A phenylalanine in the loop at the target's N terminus was the most distinctive residue of this site, which also took in an acidic helix and a nearby strand. The target was an acylphosphatase from Desulfuromonadales, and the binder a 125-residue nanobody. All structures and binding effects here came from computation, with nothing measured.

Target sequence: MSCFAHQYADEDYLRVLLTIRGQVQGVSFRKQALKRALELNVSGWIKNLDDGSVQGCLEGAAPDVEELLQWCSLGPEPARVQSIESEFHDYAGEFDGFYIIYPD

Starting nanobody: QVQLVESGGGSVQAGGSLRLSCAASGNISSIFILGWFRQGPGKEREGVASILIRYGRPYYTDSVKGRFTISQDNAKNTIYLQMNSLKPEDTAMYFCAGYDLVRRGSSRAEWFDYWGRGTQVTVSS

This is the structural model for those sequences.
Amino acid sequence: MSCFAHQYADEDYLRVLLTIRGQVQGVSFRKQALKRALELNVSGWIKNLDDGSVQGCLEGAAPDVEELLQWCSLGPEPARVQSIESEFHDYAGEFDGFYIIYPD
Amino acid sequence: QVQLVESGGGSVQAGGSLRLSCAASGNISSIFILGWFRQGPGKEREGVASILIRYGRPYYTDSVKGRFTISQDNAKNTIYLQMNSLKPEDTAMYFCAGYDLVRRGSSRAEWFDYWGRGTQVTVSS
Repeated sequence: MSCFAHQYADEDYLRVLLTIRGQVQGVSFRKQALKRALELNVSGWIKNLDDGSVQGCLEGAAPDVEELLQWCSLGPEPARVQSIESEFHDYAGEFDGFYIIYPD
Repeated sequence: QVQLVESGGGSVQAGGSLRLSCAASGNISSIFILGWFRQGPGKEREGVASILIRYGRPYYTDSVKGRFTISQDNAKNTIYLQMNSLKPEDTAMYFCAGYDLVRRGSSRAEWFDYWGRGTQVTVSS
């Protein structure tokens, strides 16, 4: 019984912590992710990590978060996404917008 | 545990068309995104198009928008890339790739990077 199905998420709302690896810094990834998140009404944050990856927390309605994740899998044109690691968490409604977090 | 098999590559003159297929088999019930990547001579691998499997929602990079169309046939567990108005710059090895989210434990999912072996597309002027 192996066919395309949606077993990976069954909630109306999602909270996802993700780490995106590849050539993903210095390519406007965070700026474009912010733009997409606002268009999709996804809240949370995104930041560069010291190891060259991009980390984000995405909260919102399931179809909107999934669409943002789809975009993240390709990234903006200069980006070269090699892998994405994610953790699903219970939706908390924690954020009132979407923000870029700059390094300390 | 997921196998992706591409077909439909070949040689074509500029302005021509090709249709690539990617058949998915194995434990595919949790596949989240399927898409197409390409690597041209001397270039880094780049994304081309993807489809969000649950909703059939496509996404295209700007260089192919309007010329390429990604689609899915869920009865055949297959996605397609219809490539029209081909240019020499489209010459590349085209890879089908997939991401699935497999829920482990209470709250964690693990993305798997699945890649086909690729199919060559050559566009001559």

Numbering ran sequentially along each chain, without an antibody scheme. Every edit was made in the binder, on the best design so far, called the parent sequence.

The first candidate changed serine 29 to arginine in CDR1 and tyrosine 55 to isoleucine in CDR2. The starting design had no reliable placement on the target, so neither had known contacts. Benchmarked against the parent sequence, the candidate ranked lower for predicted binding. It had no dependable pose either, leaving the drop unexplained.

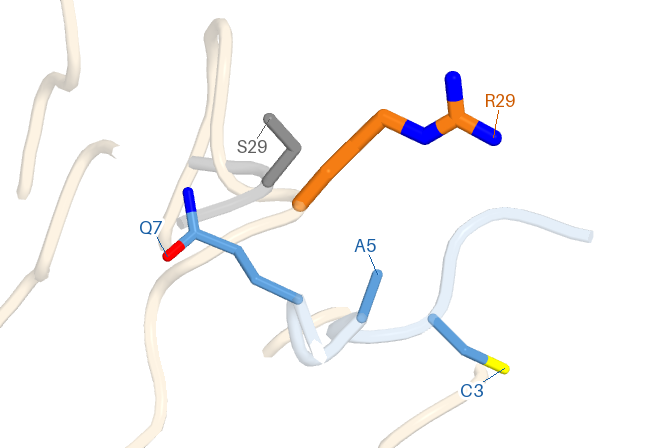
Serine 29 to arginine near target Cys3, Ala5 and Gln7, with the old side chain gray, the new one orange and target residues blue. Each close-up shows one of several predicted models, with close polar atoms joined by dashes; only those that persist from model to model count as bonds in the text.

Next came phenylalanine 32 to isoleucine in CDR1 and leucine 52 to arginine in CDR2, again without known contacts. With these edits present, predicted binding appeared diminished. The placement stayed uncertain, so neither could be blamed.

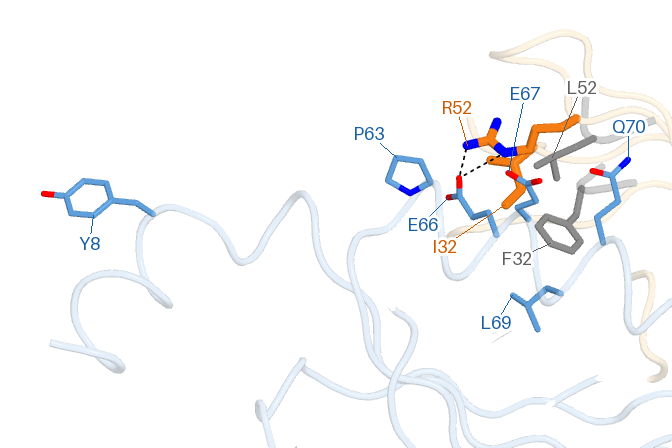
Leucine 52 to arginine and phenylalanine 32 to isoleucine, near target Tyr8, Glu66 and Gln70.

Arginine 57 to methionine and proline 58 to glycine, neighbors in CDR2, were evaluated together, and the computed call was unfavorable. Neither version docked convincingly. Losing a charge or loosening the backbone may have mattered.

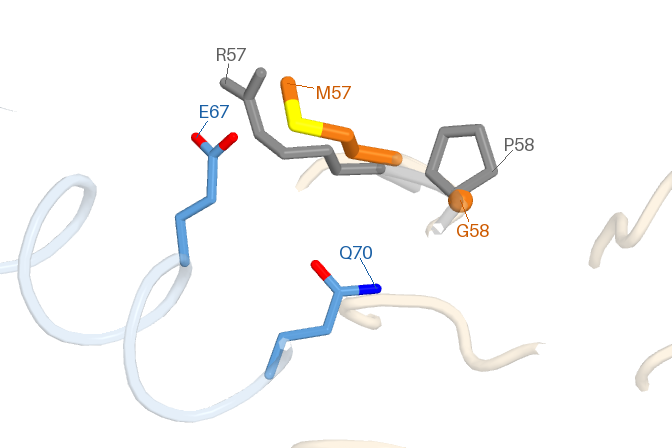
Arginine 57 to methionine and proline 58 to glycine, near target Glu67 and Gln70.

Another candidate paired serine 50 to leucine in CDR2 with leucine 101 to alanine in CDR3. I'd call it a predicted loser for binding. There were no trustworthy contacts before or after to say why.

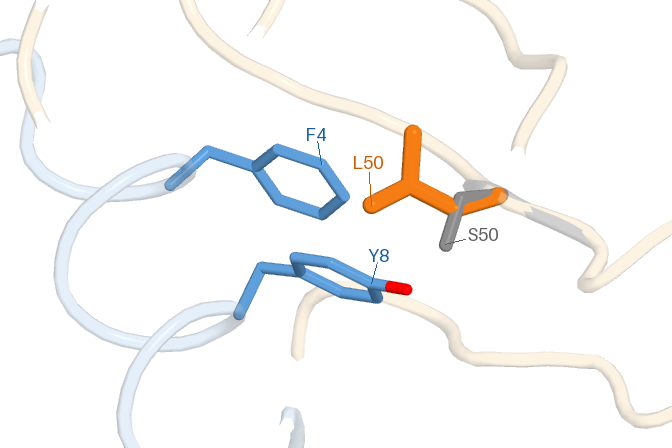
Serine 50 to leucine, with target Phe4 and Tyr8.

Leucine 101 to valine and arginine 103 to leucine followed, both in CDR3. After these edits, the binder showed a loss in predicted affinity and still lacked a credible pose. The starting design remained the parent sequence.

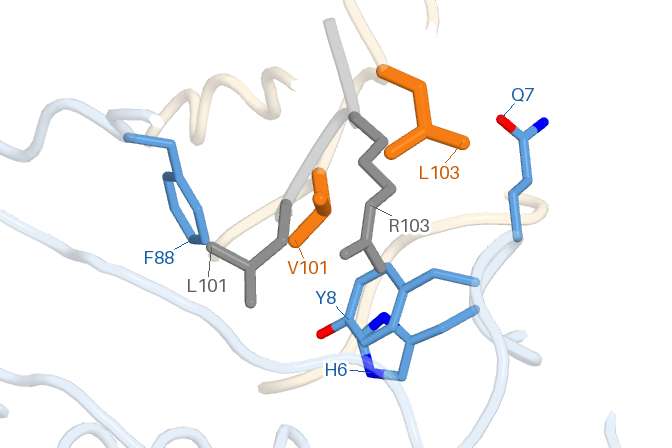
Arginine 103 to leucine and leucine 101 to valine, near target His6, Gln7, Tyr8 and Phe88.

Further along CDR3 came glutamate 110 to valine and phenylalanine 112 to aspartate, neither with known partners. So, candidate versus parent sequence: the candidate was predicted to bind tighter, and both edits were kept. A credible pose emerged, with Val110 grazing target Ile84 and Glu85, while Asp112 made no lasting contact. Removing a negative charge beside Glu85 plausibly helped, though neither edit was tested alone.

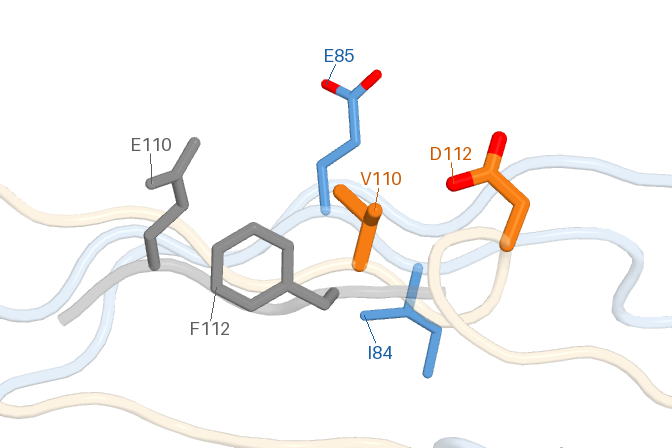
Glutamate 110 to valine and phenylalanine 112 to aspartate, near target Ile84 and Glu85.

Isoleucine 33 to threonine and isoleucine 53 to aspartate altered side chains that had rested on target Gln70 and Phe4, respectively. Against the new parent sequence, this candidate ranked far lower for predicted binding. The pose became unreliable. A carboxylate would be a poor neighbor for the Phe4 ring, and threonine offered less nonpolar surface to the helix.

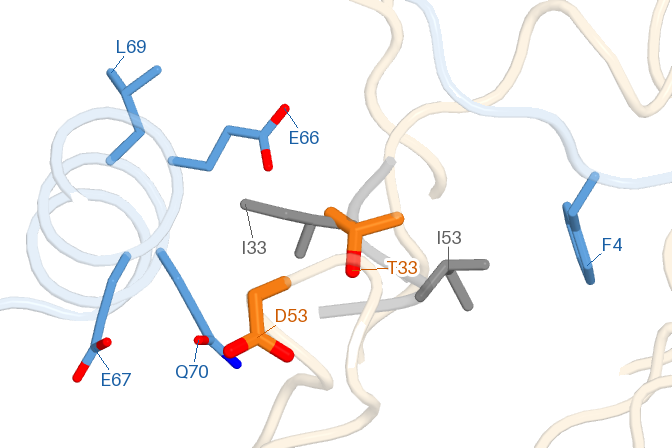
Isoleucine 53 to aspartate and isoleucine 33 to threonine, near target Phe4, Leu69 and Gln70.

The next candidate combined serine 29 to alanine, tyrosine 99 to phenylalanine, leucine 101 to valine and serine 106 to lysine. Ser29 had a backbone hydrogen bond with target Ala5, Tyr99 had no stable partner, Leu101 lay against target Phe88, and Ser106 brushed it.

Predicted binding appeared essentially unaffected, and the parent sequence stayed. Ala29 kept the hydrogen bond, which needed no particular side chain, and Val101 still met Phe88. Phe99 reached target Ile84 and Lys106 grazed target Glu87, but binder Arg103 left Phe88, so small changes may have canceled.

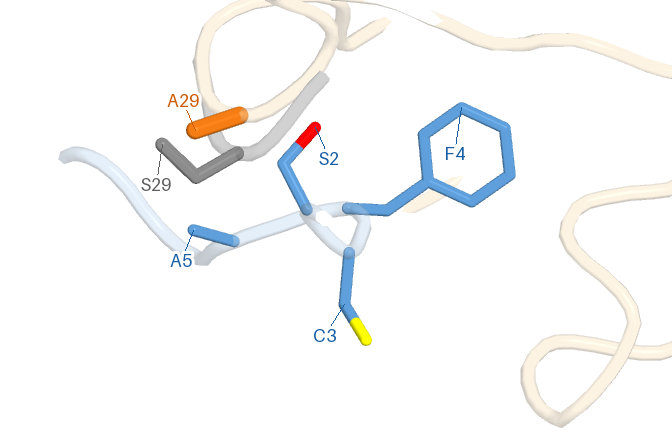
Serine 29 to alanine, beside target Ser2, Cys3, Phe4 and Ala5.

Tyrosine 55 to arginine came with serine 107 to arginine. Tyr55 had hydrogen-bonded to target Asp10 and leaned on Pro63, while Ser107 only skimmed target Phe88. The computed call on binding was favorable, and both were carried forward. Arg55 retained Pro63 and formed salt bridges with target Asp10 and Glu66, whereas Arg107 just reached target Gln7. Matching the acidic patch probably outweighed losses elsewhere, including the hydrogen bond from binder Ser50 to target Gln70.

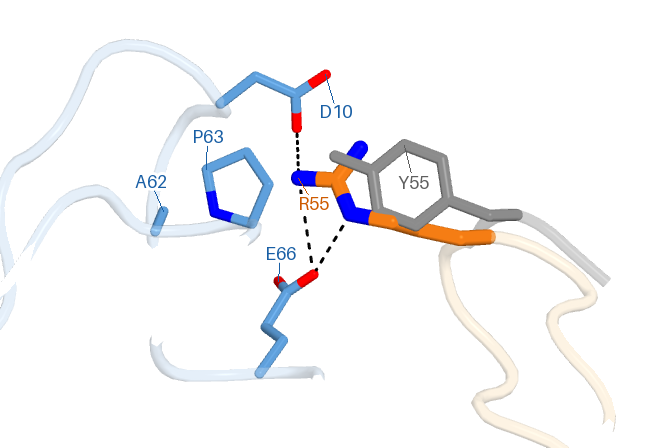
Tyrosine 55 to arginine, near target Asp10, Pro63 and Glu66.

Isoleucine 51 to alanine and arginine 107 to glutamate edited residues in only glancing contact with target Gln70 and Gln7, respectively. I'd call this a heavy loser for predicted binding. No reliable pose survived, which such light contacts hardly explained. Alanine may have undersupported CDR2, or glutamate may have been repelled by the acidic target.

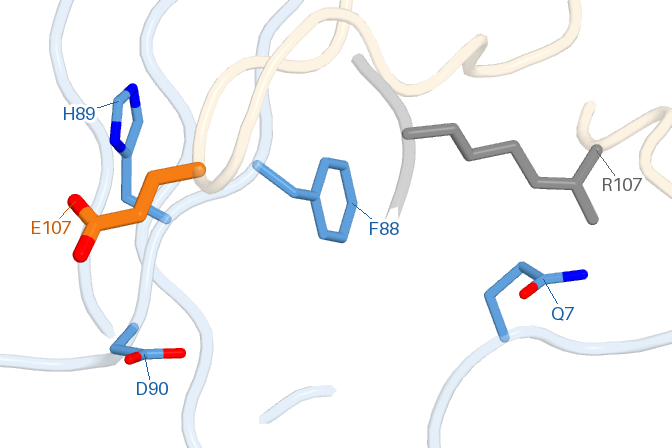
Arginine 107 to glutamate, near target Gln7, Phe88, His89 and Asp90.

Isoleucine 51 to histidine was then paired with leucine 52 to isoleucine, where the leucine had sat against target Glu66. After these edits, the binder showed a gain in predicted affinity, and both were retained. His51 still only grazed target Gln70, but Ile52 covered both Glu66 and Gln70. Binder Ser50 regained its bond to Gln70, and framework Glu44 and Asn77 met target Arg80 and Phe4. CDR2 may have seated better on the helix.

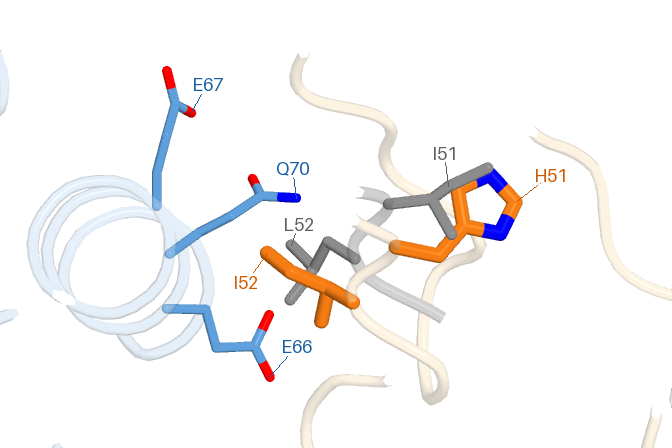
Leucine 52 to isoleucine and isoleucine 51 to histidine, near target Glu66, Glu67 and Gln70.

Phenylalanine 32 to leucine and tryptophan 111 to tyrosine trimmed two aromatics. Phe32 had contacted target Glu66 and Leu69, and Trp111 target Ser83 and Ile84. This candidate was modelled as binding tighter and became the parent sequence. Leu32 kept the same partners, while Tyr111 had no steady one. Binder Ile33 gained target Leu69 and Ile52 gained target Glu67, suggesting that less bulk allowed a closer approach.

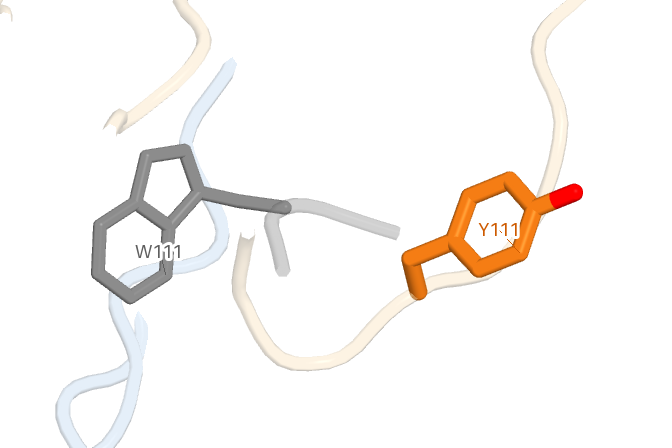
Tryptophan 111 to tyrosine, with no target residue close enough to draw.

Next were isoleucine 28 to valine and aspartate 112 to glutamine. Ile28 had lain along target Ser2, Cys3 and Phe4, its backbone hydrogen-bonded to Ser2, and Asp112 had brushed target Ser83. The candidate ranked below the parent sequence for predicted binding. Val28 lost Ser2, Gln112 found no stable partner, and binder Ala24 slipped off Phe4. A looser hold on the target's N terminus was a plausible cause.

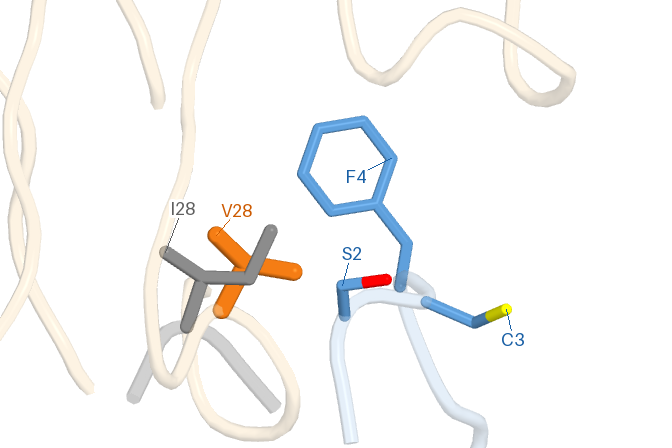
Isoleucine 28 to valine, beside target Ser2, Cys3 and Phe4.

Isoleucine 31 to proline, isoleucine 33 to threonine, leucine 34 to isoleucine and arginine 103 to lysine came together. Ile31 had no steady contact, Ile33 met target Leu69 and Gln70, and Leu34 met target Phe4. Arg103 lay on target Phe88 and paired with Asp90.

With these edits, predicted binding appeared sharply diminished, and the pose was no longer dependable. Threonine 33 had now featured in two large drops, but never alone, and proline could also have distorted CDR1.

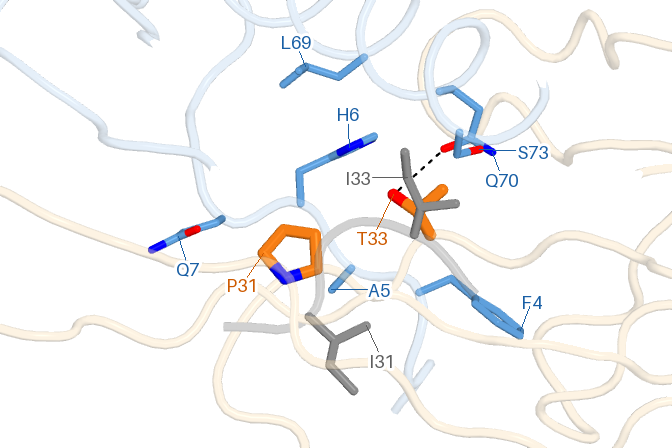
Isoleucine 33 to threonine and isoleucine 31 to proline, near target Phe4, Leu69 and Gln70.

Asparagine 27 to leucine accompanied isoleucine 52 to tyrosine. Asn27 had skimmed target Ser2, while Ile52 nestled among target Glu66, Glu67 and Gln70. The computed call was strongly unfavorable. Without a reliable pose, I could only suspect that the ring was too bulky against the helix.

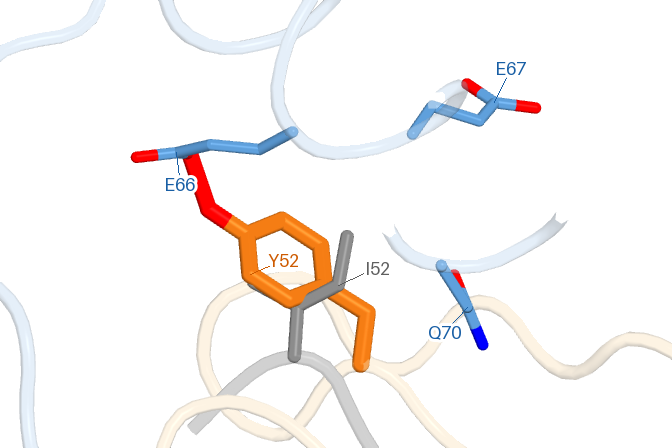
Isoleucine 52 to tyrosine, near target Glu66, Glu67 and Gln70.

Another candidate carried leucine 32 to glutamine, isoleucine 52 to leucine, tyrosine 59 to arginine and arginine 108 to lysine. Leu32 had touched target Glu66 and Leu69, Ile52 the same helix residues as before, and Tyr59 target Gln70 and Leu74. Arg108 had no regular partner.

I'd call this a loser for predicted binding, by a wide margin. Gln32 moved to target His6 and Tyr8, Leu52 lost Glu67, and Lys108 met target His89. Arg59 gained a salt bridge to Glu67 but sat near the like charge of target Arg36, and both it and binder Phe37 lost Leu74. Repulsion and poorer nonpolar cover probably outweighed the new polar bonds.

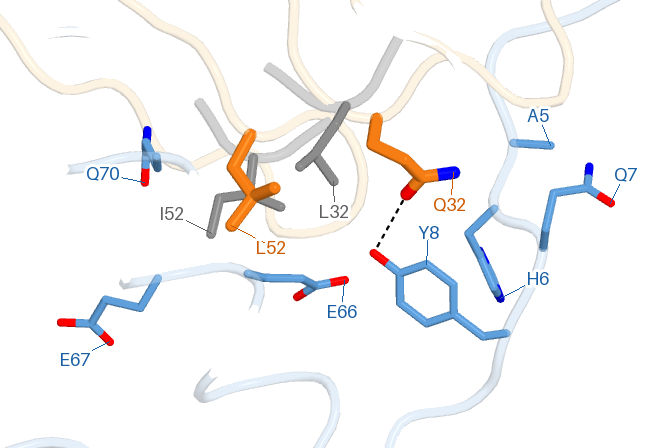
Leucine 32 to glutamine and isoleucine 52 to leucine, near target His6, Tyr8, Glu66 and Gln70.

Isoleucine 53 to threonine, tyrosine 99 to leucine, glycine 105 to serine and aspartate 113 to leucine followed. Ile53 had contacted target Phe4, Tyr99 target Ser73, Ser83 and Ile84, and Asp113 target Ser83. Gly105 had no steady contact.

After these edits, the binder showed a large gain in predicted affinity, and all four were kept. The pose shifted, bringing Leu99 onto target Leu69 and Leu113 onto Ile84. Thr53 held Phe4, and Ser105 stayed unengaged. Binder Leu32 moved to target Phe88, and binder Glu46 paired with target Arg80, though near the like charge of Glu77. Better hydrophobic matching seemed likely, but no single edit could be credited.

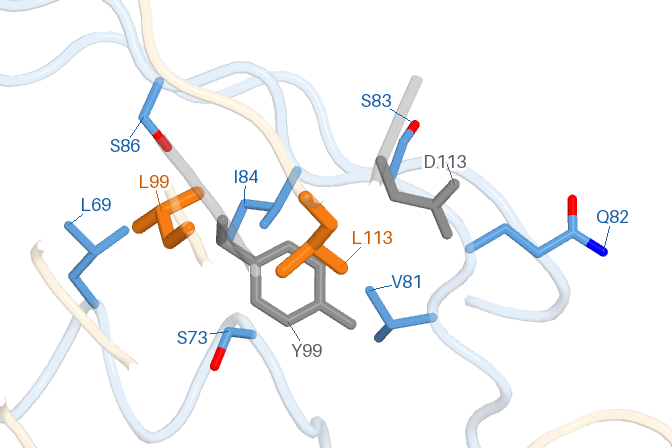
Tyrosine 99 to leucine and aspartate 113 to leucine, near target Leu69, Ser73 and Ile84.

In CDR3, arginine 107 to tyrosine, arginine 108 to histidine, alanine 109 to valine and tyrosine 111 to isoleucine were combined. Arg107 had grazed target Phe88, and Arg108 had lain on target Glu87 and hydrogen-bonded to His89. Ala109 and Tyr111 had backbone bonds with target Phe88 and Ser86, respectively, and the Tyr111 ring met Phe88.

This candidate was predicted to bind far more weakly than the parent sequence. Both backbone bonds vanished, His108 kept only Glu87, Ile111 merely brushed target Ile84 and Glu85, and Tyr107 and Val109 had no lasting contact. The loop had apparently peeled off the strand.

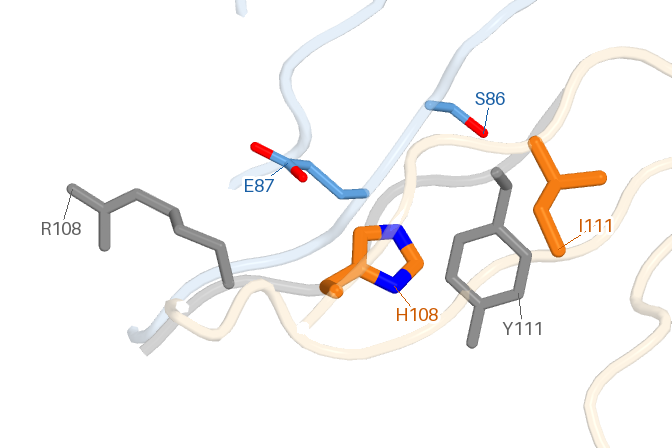
Tyrosine 111 to isoleucine and arginine 108 to histidine, near target Ser86 and Glu87.

The best design overall was therefore the candidate that introduced Thr53, Leu99, Ser105 and Leu113. It also carried Leu32, His51, Ile52, Arg55, Arg107, Val110, Tyr111 and Asp112, and ranked far above the start for predicted binding, with a confidently modelled interface.

Final nanobody: QVQLVESGGGSVQAGGSLRLSCAASGNISSILILGWFRQGPGKEREGVASHITRRGRPYYTDSVKGRFTISQDNAKNTIYLQMNSLKPEDTAMYFCAGLDLVRRSSRRAVYDLYWGRGTQVTVSS

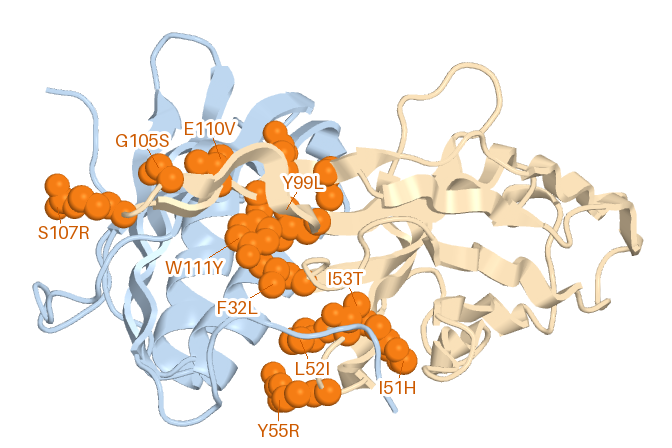
The final complex, with the target pale blue, the binder pale orange and side chains that differ from the start as orange spheres.

The predictions favored a largely nonpolar cradle for target Phe4, built from binder Ala24, Ile28, Ile31 and Leu34, with neutral threonine accepted at 53. Along the target helix, they favored aliphatic side chains at binder positions 33, 52 and 99, and aromatic Phe37 and Tyr59 over target Leu74. Binder Arg54, Arg55 and Arg57 answered the acidic patch of target Asp10, Glu66 and Glu67, while binder Glu46 met target Arg80.

On the target strand, the models favored backbone pairing through binder Ala109 and Tyr111, Leu113 against target Ile84, and Leu32 and Tyr111 against target Phe88. Disfavored candidates put acid beside Phe4 or at binder position 107, threonine at 33, a ring at 52 or positive charge near target Arg36, or broke the strand pairing. Since edits always came in groups, each of those warnings remained an inference.